# Reshaping an antibody interface with a DinB-like protein

The target was a DinB-like domain-containing protein from a Planctomycetota bacterium, and the binder was an antibody Fv.

Target sequence: MNDSSAPLQLSSAEHLSRSLAAITALCEQVPEDQGSVRPETDSWSLNEILGHLLDEEREDFRARIQLLLEDPCEEWPAIDPETWVEERQYRHRSTRELLRLFQDERQRSIGWLRSLDDPDWYREKEHPSGSFSLRAGDLLLSWVAHDLAHIKQLARWHLSQNAEGFDPFRDDYAF

Starting design: VH: QVQLVQSGAEVKKPGSSVKVSCKASGYGLMESPMHWVRQAPGQGLEWIGYILALFRVTEYNQKFKDKATITADESTNTAYMELSSLRSEDTAVYYCARESDVHHYWGQGTLVTVSS VL: DIQMTQSPSTLSASVGDRVTITCSASSSVNYNHWYQQKPGKAPKLLIYTTNKLASGVPARFSGSGSGTEFTLTISSLQPDDFATYYCHQANNFPQTFGQGTKVEVK

This is the structural model for those sequences.
């Protein structure tokens, strides 16, 4: 049951916990040799999506909300998540290792959110680009949305693999 | 690394429409705003709007709200801007631009010429 | 809409000159940004958040200002600096640019 009167940090922790379960289900049974497959040249593999989720957890959403709530005068360190996917070589890492690392970070995030006492979700900071400002609540809800967007991406990855091993059958009736 | 490659120049007649594409390479999802900016010949820069494709958020300069439609295809990392009911004053170079913490990337520009 | 008005519209200068371009906003903004554009090329970010150099921008460029008045300074003009410069604000939508300042050879 969703309680719209619940503190934002608690309702968001519930959303992030459910998203973790969904991401886990979409990734945990994928064979290790399939996790590096990119459906198209400019698409990420499953491993790259997991690595990206891991980076965003540690160095974007949790980090930026923490700084804004705890040290609002501190500058946000610049981040470059899309470049990090290649730099940190996620494509060919173990799918299960990446999933476990993400699960561990998410549990830390949920624990931290649940520990917050009356946080000021209206605290605001200029984005490092200088083009807009973000409130802590904007980041919190964007974090939840970010999970859902990547769950869509994981589903598209699975759809691209769906026909493998089912020849001569087709899946186009569903579209 | 990250590049924004736009579709080629277009010559269009008044009253028609055009769809300009902007393909991002080097990242797997459009998680930061993709802006559209135009520059008429001999003129300055005008902001049209942006899309944050991951979150399905668009924002428009009110001047262009009935002229431009900004969309994106997440599966191909491509943003689109469609201009409708073209008039001669819509002749311009149209740029896509992406901002990140570290970089501001611009496409090479797409010249749209509207003439009878 | 916040109007950004640059001065001057055109500036003739020689290599080695100190160049100053000003930008006036019609209402207060937290920050401005500066872009450089050469003919046939896309704009390039020079200064963001009023006074921060973008990656790869030479130290001869600097920005300053607050509120409604902002300044771009080139301490010693180089041949590569002949271009058009645009002031930009993104504090309020719509985002707006100044009309541009063309820096040309004297």
């Amino acid at each position: 049951m969703n309680d719209s009167s619940a503190p934002l940090q608690l309702s968001s922790a519930e959303h992030l916990s459910r998203s973790l379960a969904a991401i886990t289900a979409l990734c945990e049974q994928v064979p290790e040799d399939q996790g590096s497959v990119r459906p198209e040249t400019d698409s990420w593999s499953l491993n790259e999506i997991l690595g990206h989720l891991l980076d965003e957890e540690r160095e974007d959403f949790r980090a930026r909300i923490q700084l804004l709530l705890e040290d609002p005068c501190e500058e946000w360190p610049a981040i470059d998540p899309e470049t990090w996917v290649e730099e940190r070589q996620y494509r060919h890492r173990s799918t299960r290792e990446l999933l476990r690392l993400f699960q561990d970070e998410r549990q830390r995030s949920i624990g931290w959110l649940r520990s917050l006492d009356d946080p000021d979700w209206y605290r605001e900071k200029e984005h490092p680009s200088g083009s807009f400002s973000l409130r802590a609540g904007d980041l919190l809800l964007s974090w939840v949305a970010h999970d859902l967007a990547h769950i869509k991406q994981l589903a598209r990855w699975h759809l691209s693999q769906n026909a493998e091993g089912f020849d001569p059958f087709r899946d186009d009736y569903a579209f | 690394q990250v590049q924004l490659v736009q579709s080629g120049a277009e010559v269009k007649k008044p009253g028609s429409s055009v769809k300009v594409s902007c393909k991002a390479s080097g990242y797997g999802l459009m998680e930061s705003p993709m802006h559209w900016v135009r520059q008429a010949p001999g003129q300055g820069l005008e902001w049209i709007g942006y899309i944050l494709a991951l979150f399905r958020v668009t924002e428009y300069n009110q001047k262009f709200k009935d002229k431009a439609t900004i969309t994106a295809d997440e599966s191909t990392n491509t943003a689109y801007m469609e201009l409708s009911s073209l008039r001669s004053e819509d002749t311009a170079v149209y740029y896509c631009a992406r901002e990140s913490d570290v970089h501001h990337y611009w496409g090479q520009g797409t010249l749209v010429t509207v003439s009878s | 809409d916040i109007q950004m008005t640059q001065s001057p519209s055109t500036l003739s200068a020689s290599v080695g000159d100190r160049v100053t371009i000003t930008c006036s906003a019609s209402s207060s903004v937290n920050y401005n940004h500066w872009y450089q554009q050469k003919p046939g090329k896309a704009p390039k970010l020079l200064i963001y958040t009023t006074n921060k150099l973008a990656s790869g921008v030479p130290a001869r460029f600097s920005g300053s200002g607050s509120g409604t008045e902002f300044t771009l300074t080139i301490s010693s003009l180089q041949p590569d600096d002949f271009a058009t410069y645009y002031c930009h604000q993104a504090n309020n939508f719509p985002q707006t640019f100044g009309q541009g300042t063309k820096v040309e050879v004297k």

Numbering runs sequentially along each chain. Binder residues are labelled heavy or light, and all others belong to the target. Every structure and change in binding described here was computed, with nothing measured.

The site combined a helical surface, where heavy E31 hydrogen-bonded to H52, H146 and H150, with two loop regions, around D80 and from H127 to F132. Heavy D101 in CDR-H3 reached both loops, while the light chain touched E126 and S131.

## Trial 1: heavy S100T and light N91F

Heavy S100 grazed S129, and light N91 had no steady contact. Substituting both was expected to make little difference. Heavy T100 still only grazed S129, light F91 brushed E126 and G130, and heavy Y27 lost its packing on E82. The starting design remained the current lead.

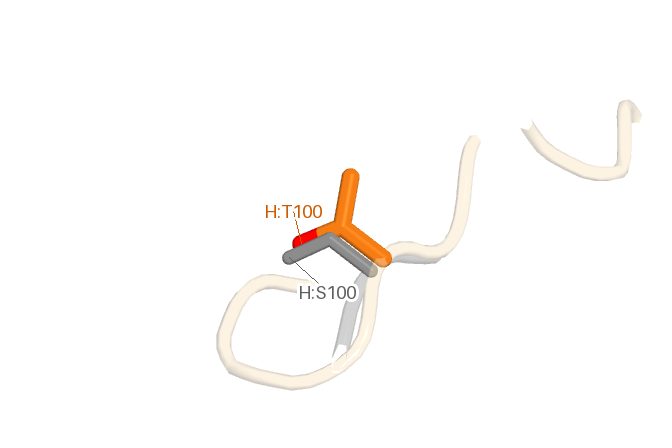
Heavy S100T, with the old side chain in gray and the new in orange; target residues, blue in these close-ups, are too distant to appear here. In every panel, a dashed line is a polar contact in that particular model; only those that persist from model to model count as bonds in the text.

## Trial 2: heavy R98L and light A90Q

Heavy R98 formed a salt bridge with E82, and light A90 packed against S131. These substitutions were expected to hurt and were dropped. The variant had no reliable pose, though leucine cannot keep the charge pair and glutamine may have been too long for the space.

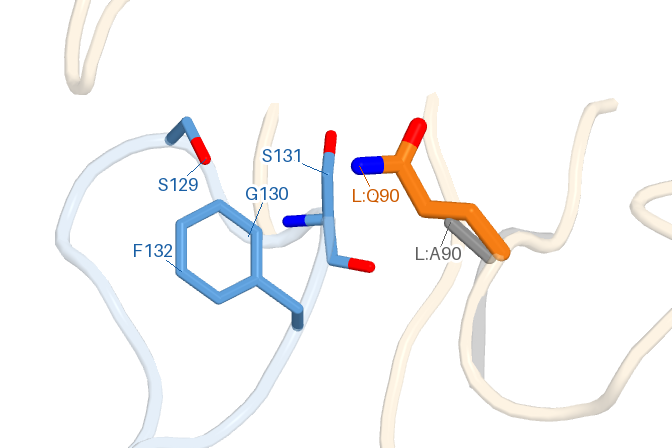
Light A90Q, overlaid on the earlier pose, with target S129 to F132.

## Trial 3: heavy G26K, Y27L, E31Y and L54K

Heavy G26 had no steady contact, heavy Y27 rested on E82, heavy E31 bonded to the three histidines, and heavy L54 skimmed H146 and A149. The prediction was that this set would hurt, so it was discarded. Its placement was uncertain. Disrupting the histidine bonds is a plausible cause, but any of the four could have contributed.

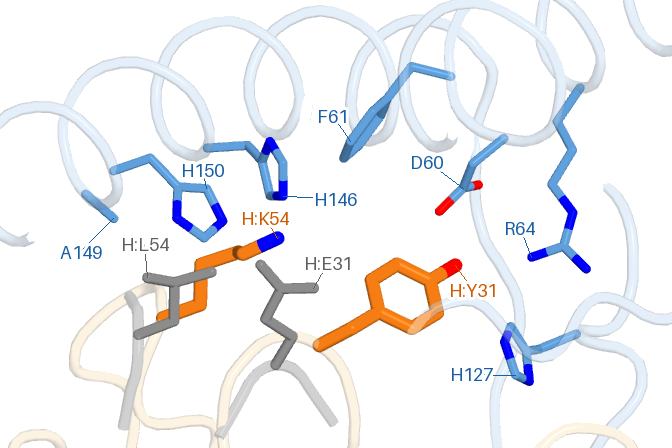
Heavy E31Y and L54K, overlaid on the earlier pose, with target residues including H146, A149 and H150.

## Trial 4: heavy G28N and E99K

Heavy G28 had no regular partner, while heavy E99 hydrogen-bonded to S129 and S131. The pair was expected to hurt badly and was rejected. No dependable pose emerged, but swapping an acid that accepts hydrogen bonds for a positively charged donor may have upset the serine contacts.

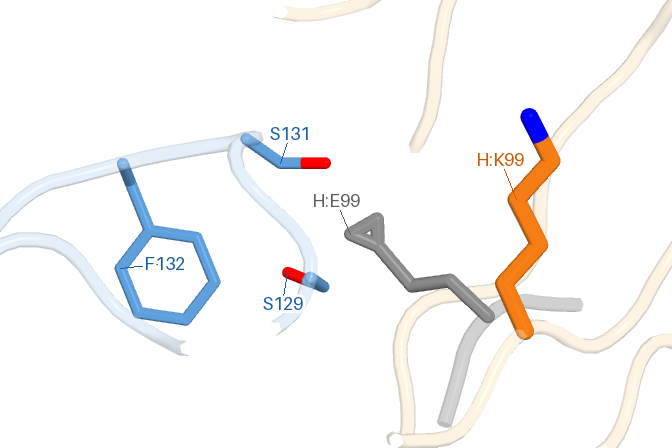
Heavy E99K with target S129, S131 and F132.

## Trial 5: light N30K and N91F

Light N30 barely reached E126, and light N91 had no steady contact. Together the substitutions were expected to help, and they became part of the current lead. Light K30 formed a salt bridge with E126, and light F91 packed on E126, S131 and F132. Light Y31 gained a hydrogen bond to E126, while heavy E99 lost its bond to S129. Since the phenylalanine had brought no gain in trial 1, the lysine may have supplied the benefit or helped seat the ring.

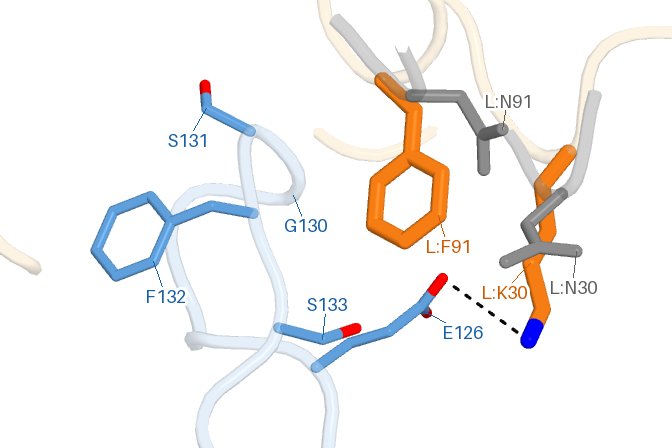
Light N91F and N30K with target E126 and G130 to S133.

## Trial 6: heavy M30F and light F93L

Neither heavy M30 nor light F93 touched the target consistently. This pair was expected to help and was carried forward. Heavy F30 laid its ring against A149 and H150, while light L93 stayed out of contact. The new helix packing is the likelier explanation, although it was not tested alone.

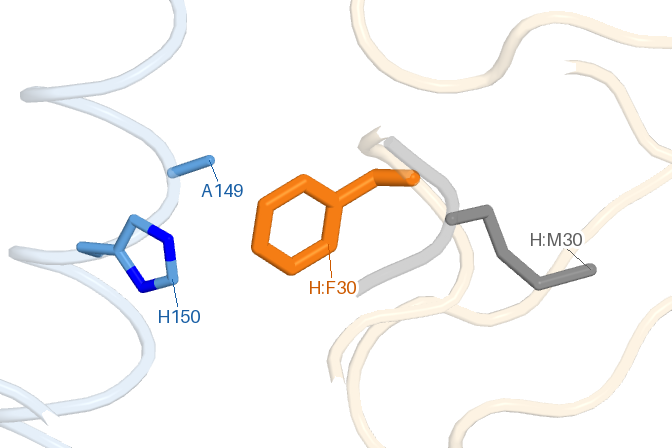
Heavy M30F with target A149 and H150.

## Trial 7: heavy F30L and D101T

Heavy F30 packed on A149 and H150. Heavy D101 formed a salt bridge with R64, hydrogen-bonded to H127 and the I79 backbone, and packed on A78, I79 and P128. Replacing both was expected to hurt severely, and the current lead stood. With no trustworthy pose, the cause is uncertain: leucine offers less flat surface, and branched threonine may not reproduce aspartate's bonds.

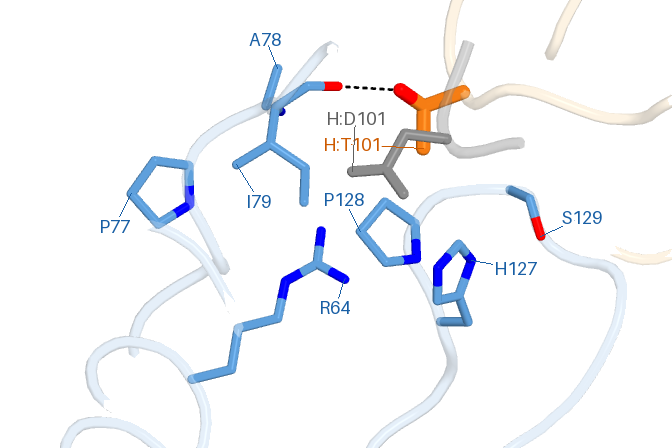
Heavy D101T with target R64, P77 to I79 and H127 to S129.

## Trial 8: heavy F30Y and light Y48W

Heavy F30 sat against A149 and H150, and light Y48 brushed P128 and S129. The larger aromatics were expected to hurt and were not kept. Heavy Y30 held A149 but lost H150, while light W48 packed on S129. The added hydroxyl may have displaced the ring, though the tryptophan could also be responsible.

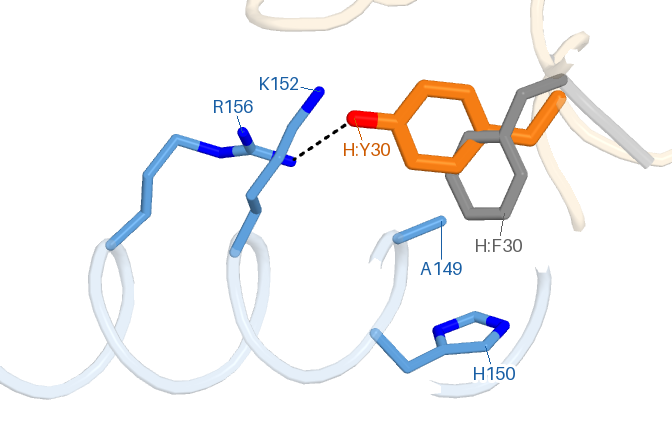
Heavy F30Y with target A149, H150, K152 and R156.

## Trial 9: heavy D101N and light F91L

Heavy D101 linked R64 with both loops, and light F91 now packed on E126 and F132. Predicted binding hardly moved with these substitutions, leaving the current lead in place. Heavy N101 hydrogen-bonded to R64 and H127 and packed on I79, while light L91 rested on G130, S131 and F132. Aspartate's shape and hydrogen bonding may therefore matter more than its charge.

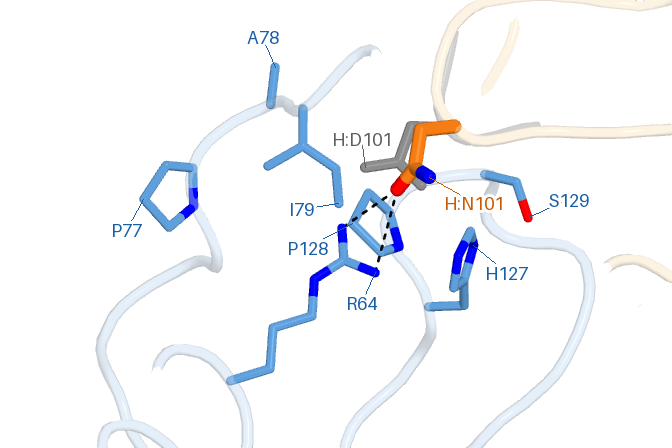
Heavy D101N with target R64, P77 to I79 and H127 to S129.

## Trial 10: heavy G28P and H103R

Heavy G28 lacked a steady contact, and heavy H103 hydrogen-bonded to D80. The new combination was expected to help and was adopted. Heavy P28 packed on W44, and heavy R103 formed a salt bridge with D80, although heavy E31 lost its packing on H146. Both plausibly contributed, and proline may also have stiffened CDR-H1.

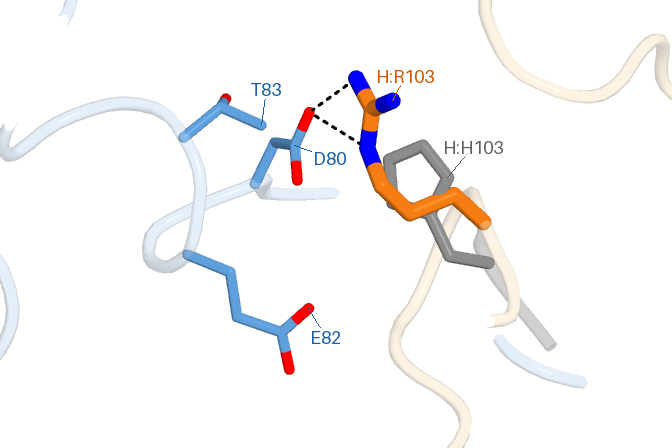
Heavy H103R with target D80, E82 and T83.

## Trial 11: heavy V102I and light Y48R

Heavy V102 packed on D80, while light Y48 skimmed A78, P128 and S129. Both substitutions joined the current lead, as the pair was expected to help. Heavy I102 kept the D80 contact, and heavy R103 added packing there. Light R48 hydrogen-bonded to the P128 backbone, suggesting that a long, flexible donor suited this loop better than either aromatic.

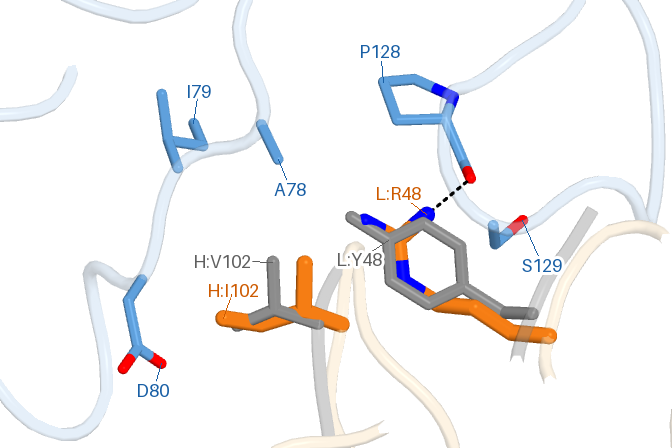
Heavy V102I and light Y48R with target A78 to D80, P128 and S129.

## Trial 12: heavy P28F and light K52F

Heavy P28 rested on W44, and light K52 formed a salt bridge with E75. Two phenylalanines here were expected to hurt greatly and were set aside. Heavy F28 moved onto A149 and H150, and light F52 had no steady contact. Despite gains elsewhere, heavy G26 lost its backbone bonds to D42 and W44, and heavy Y27 left W44. The bulky ring at heavy 28 probably dislodged CDR-H1, though the lost salt bridge may have mattered too.

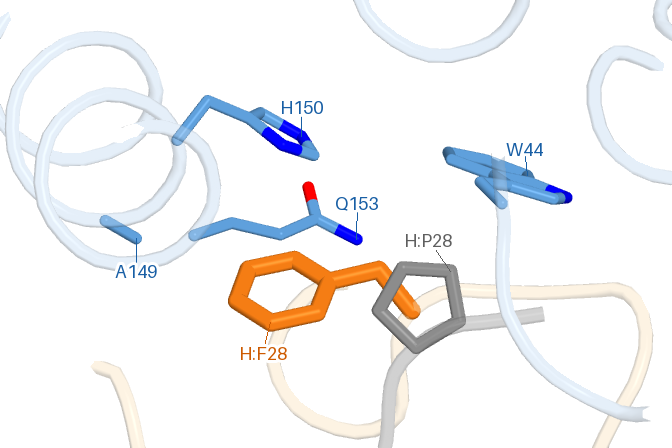
Heavy P28F with target W44, A149, H150 and Q153.

## Trial 13: heavy R56N, V57K and S100T, and light A90T

Heavy R56 and V57 had no steady contacts, heavy S100 now hydrogen-bonded to E82, and light A90 packed on S131. As a group, the substitutions were expected to help, and all were retained. Light T90 added a hydrogen bond to S131, heavy T100 only grazed E82 and S129, and heavy N56 and K57 stayed clear. Elsewhere, heavy P28 gained Q153 and heavy R98 regained its E82 salt bridge, while some packing was lost. A small hydroxyl beside S131 is a plausible benefit, but its share is unknown.

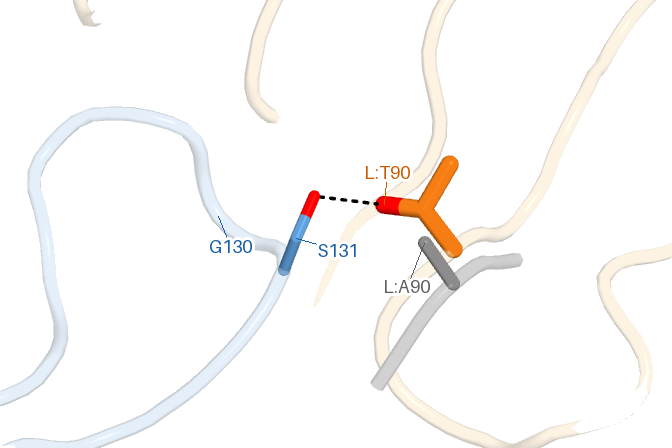
Light A90T with target G130 and S131.

## Trial 14: heavy L54G and light K52V

Heavy L54 packed on A149, and light K52 no longer had a steady partner. The pair was expected neither to help nor to hurt appreciably, so the current lead was unchanged. Heavy G54 barely reached K152 and light V52 had no steady contact, suggesting that neither original side chain was essential.

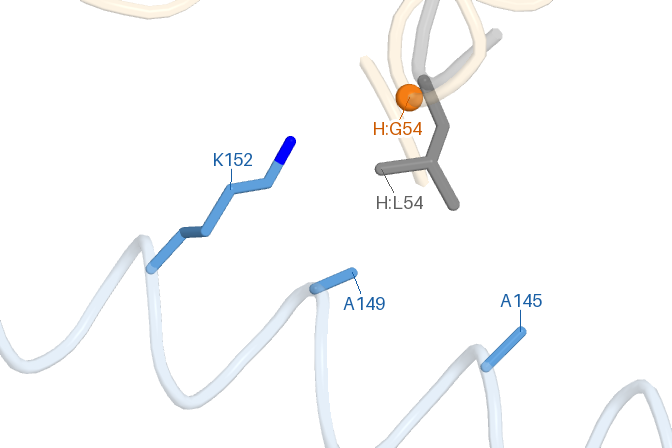
Heavy L54G with target A145, A149 and K152.

## The resulting design

The best design came from trial 13. It had a confidently modelled interface and was predicted to bind far better than the start.

Final design: VH: QVQLVQSGAEVKKPGSSVKVSCKASGYPLFESPMHWVRQAPGQGLEWIGYILALFNKTEYNQKFKDKATITADESTNTAYMELSSLRSEDTAVYYCARETDIRHYWGQGTLVTVSS VL: DIQMTQSPSTLSASVGDRVTITCSASSSVKYNHWYQQKPGKAPKLLIRTTNKLASGVPARFSGSGSGTEFTLTISSLQPDDFATYYCHQTFNLPQTFGQGTKVEVK

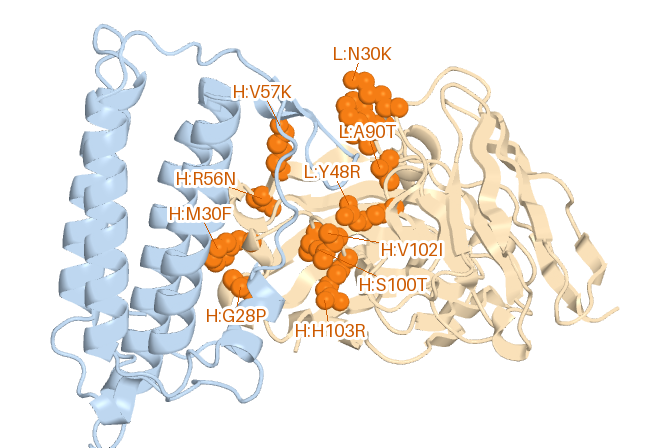
The whole final complex, with the target in pale blue, the binder in pale orange and side chains that differ from the start as orange spheres.

## What this target wants

Substitutions were always tested in groups, so preferences at single positions are inferences. On the helical surface, the predictions favored phenylalanine at heavy 30 against A149 and H150, glutamate at heavy 31 among the histidines, and compact proline at heavy 28 against W44.

In CDR-H3, they favored arginines at heavy 98 and 103 for E82 and D80, glutamate at heavy 99 for S131, and a branched hydrophobic residue at heavy 102. Aspartate or asparagine served at heavy 101, between R64 and H127.

In the light chain, the preferred residues were lysine at 30 for E126, arginine at 48 for the P128 backbone, threonine at 90 for S131, and phenylalanine or leucine at 91 against F132.

The predictions argued against combinations that added bulk at heavy 28 or light 90, replaced the heavy 30 phenylalanine, removed the charge at heavy 31 or 98, reversed it at heavy 99, or put threonine at heavy 101.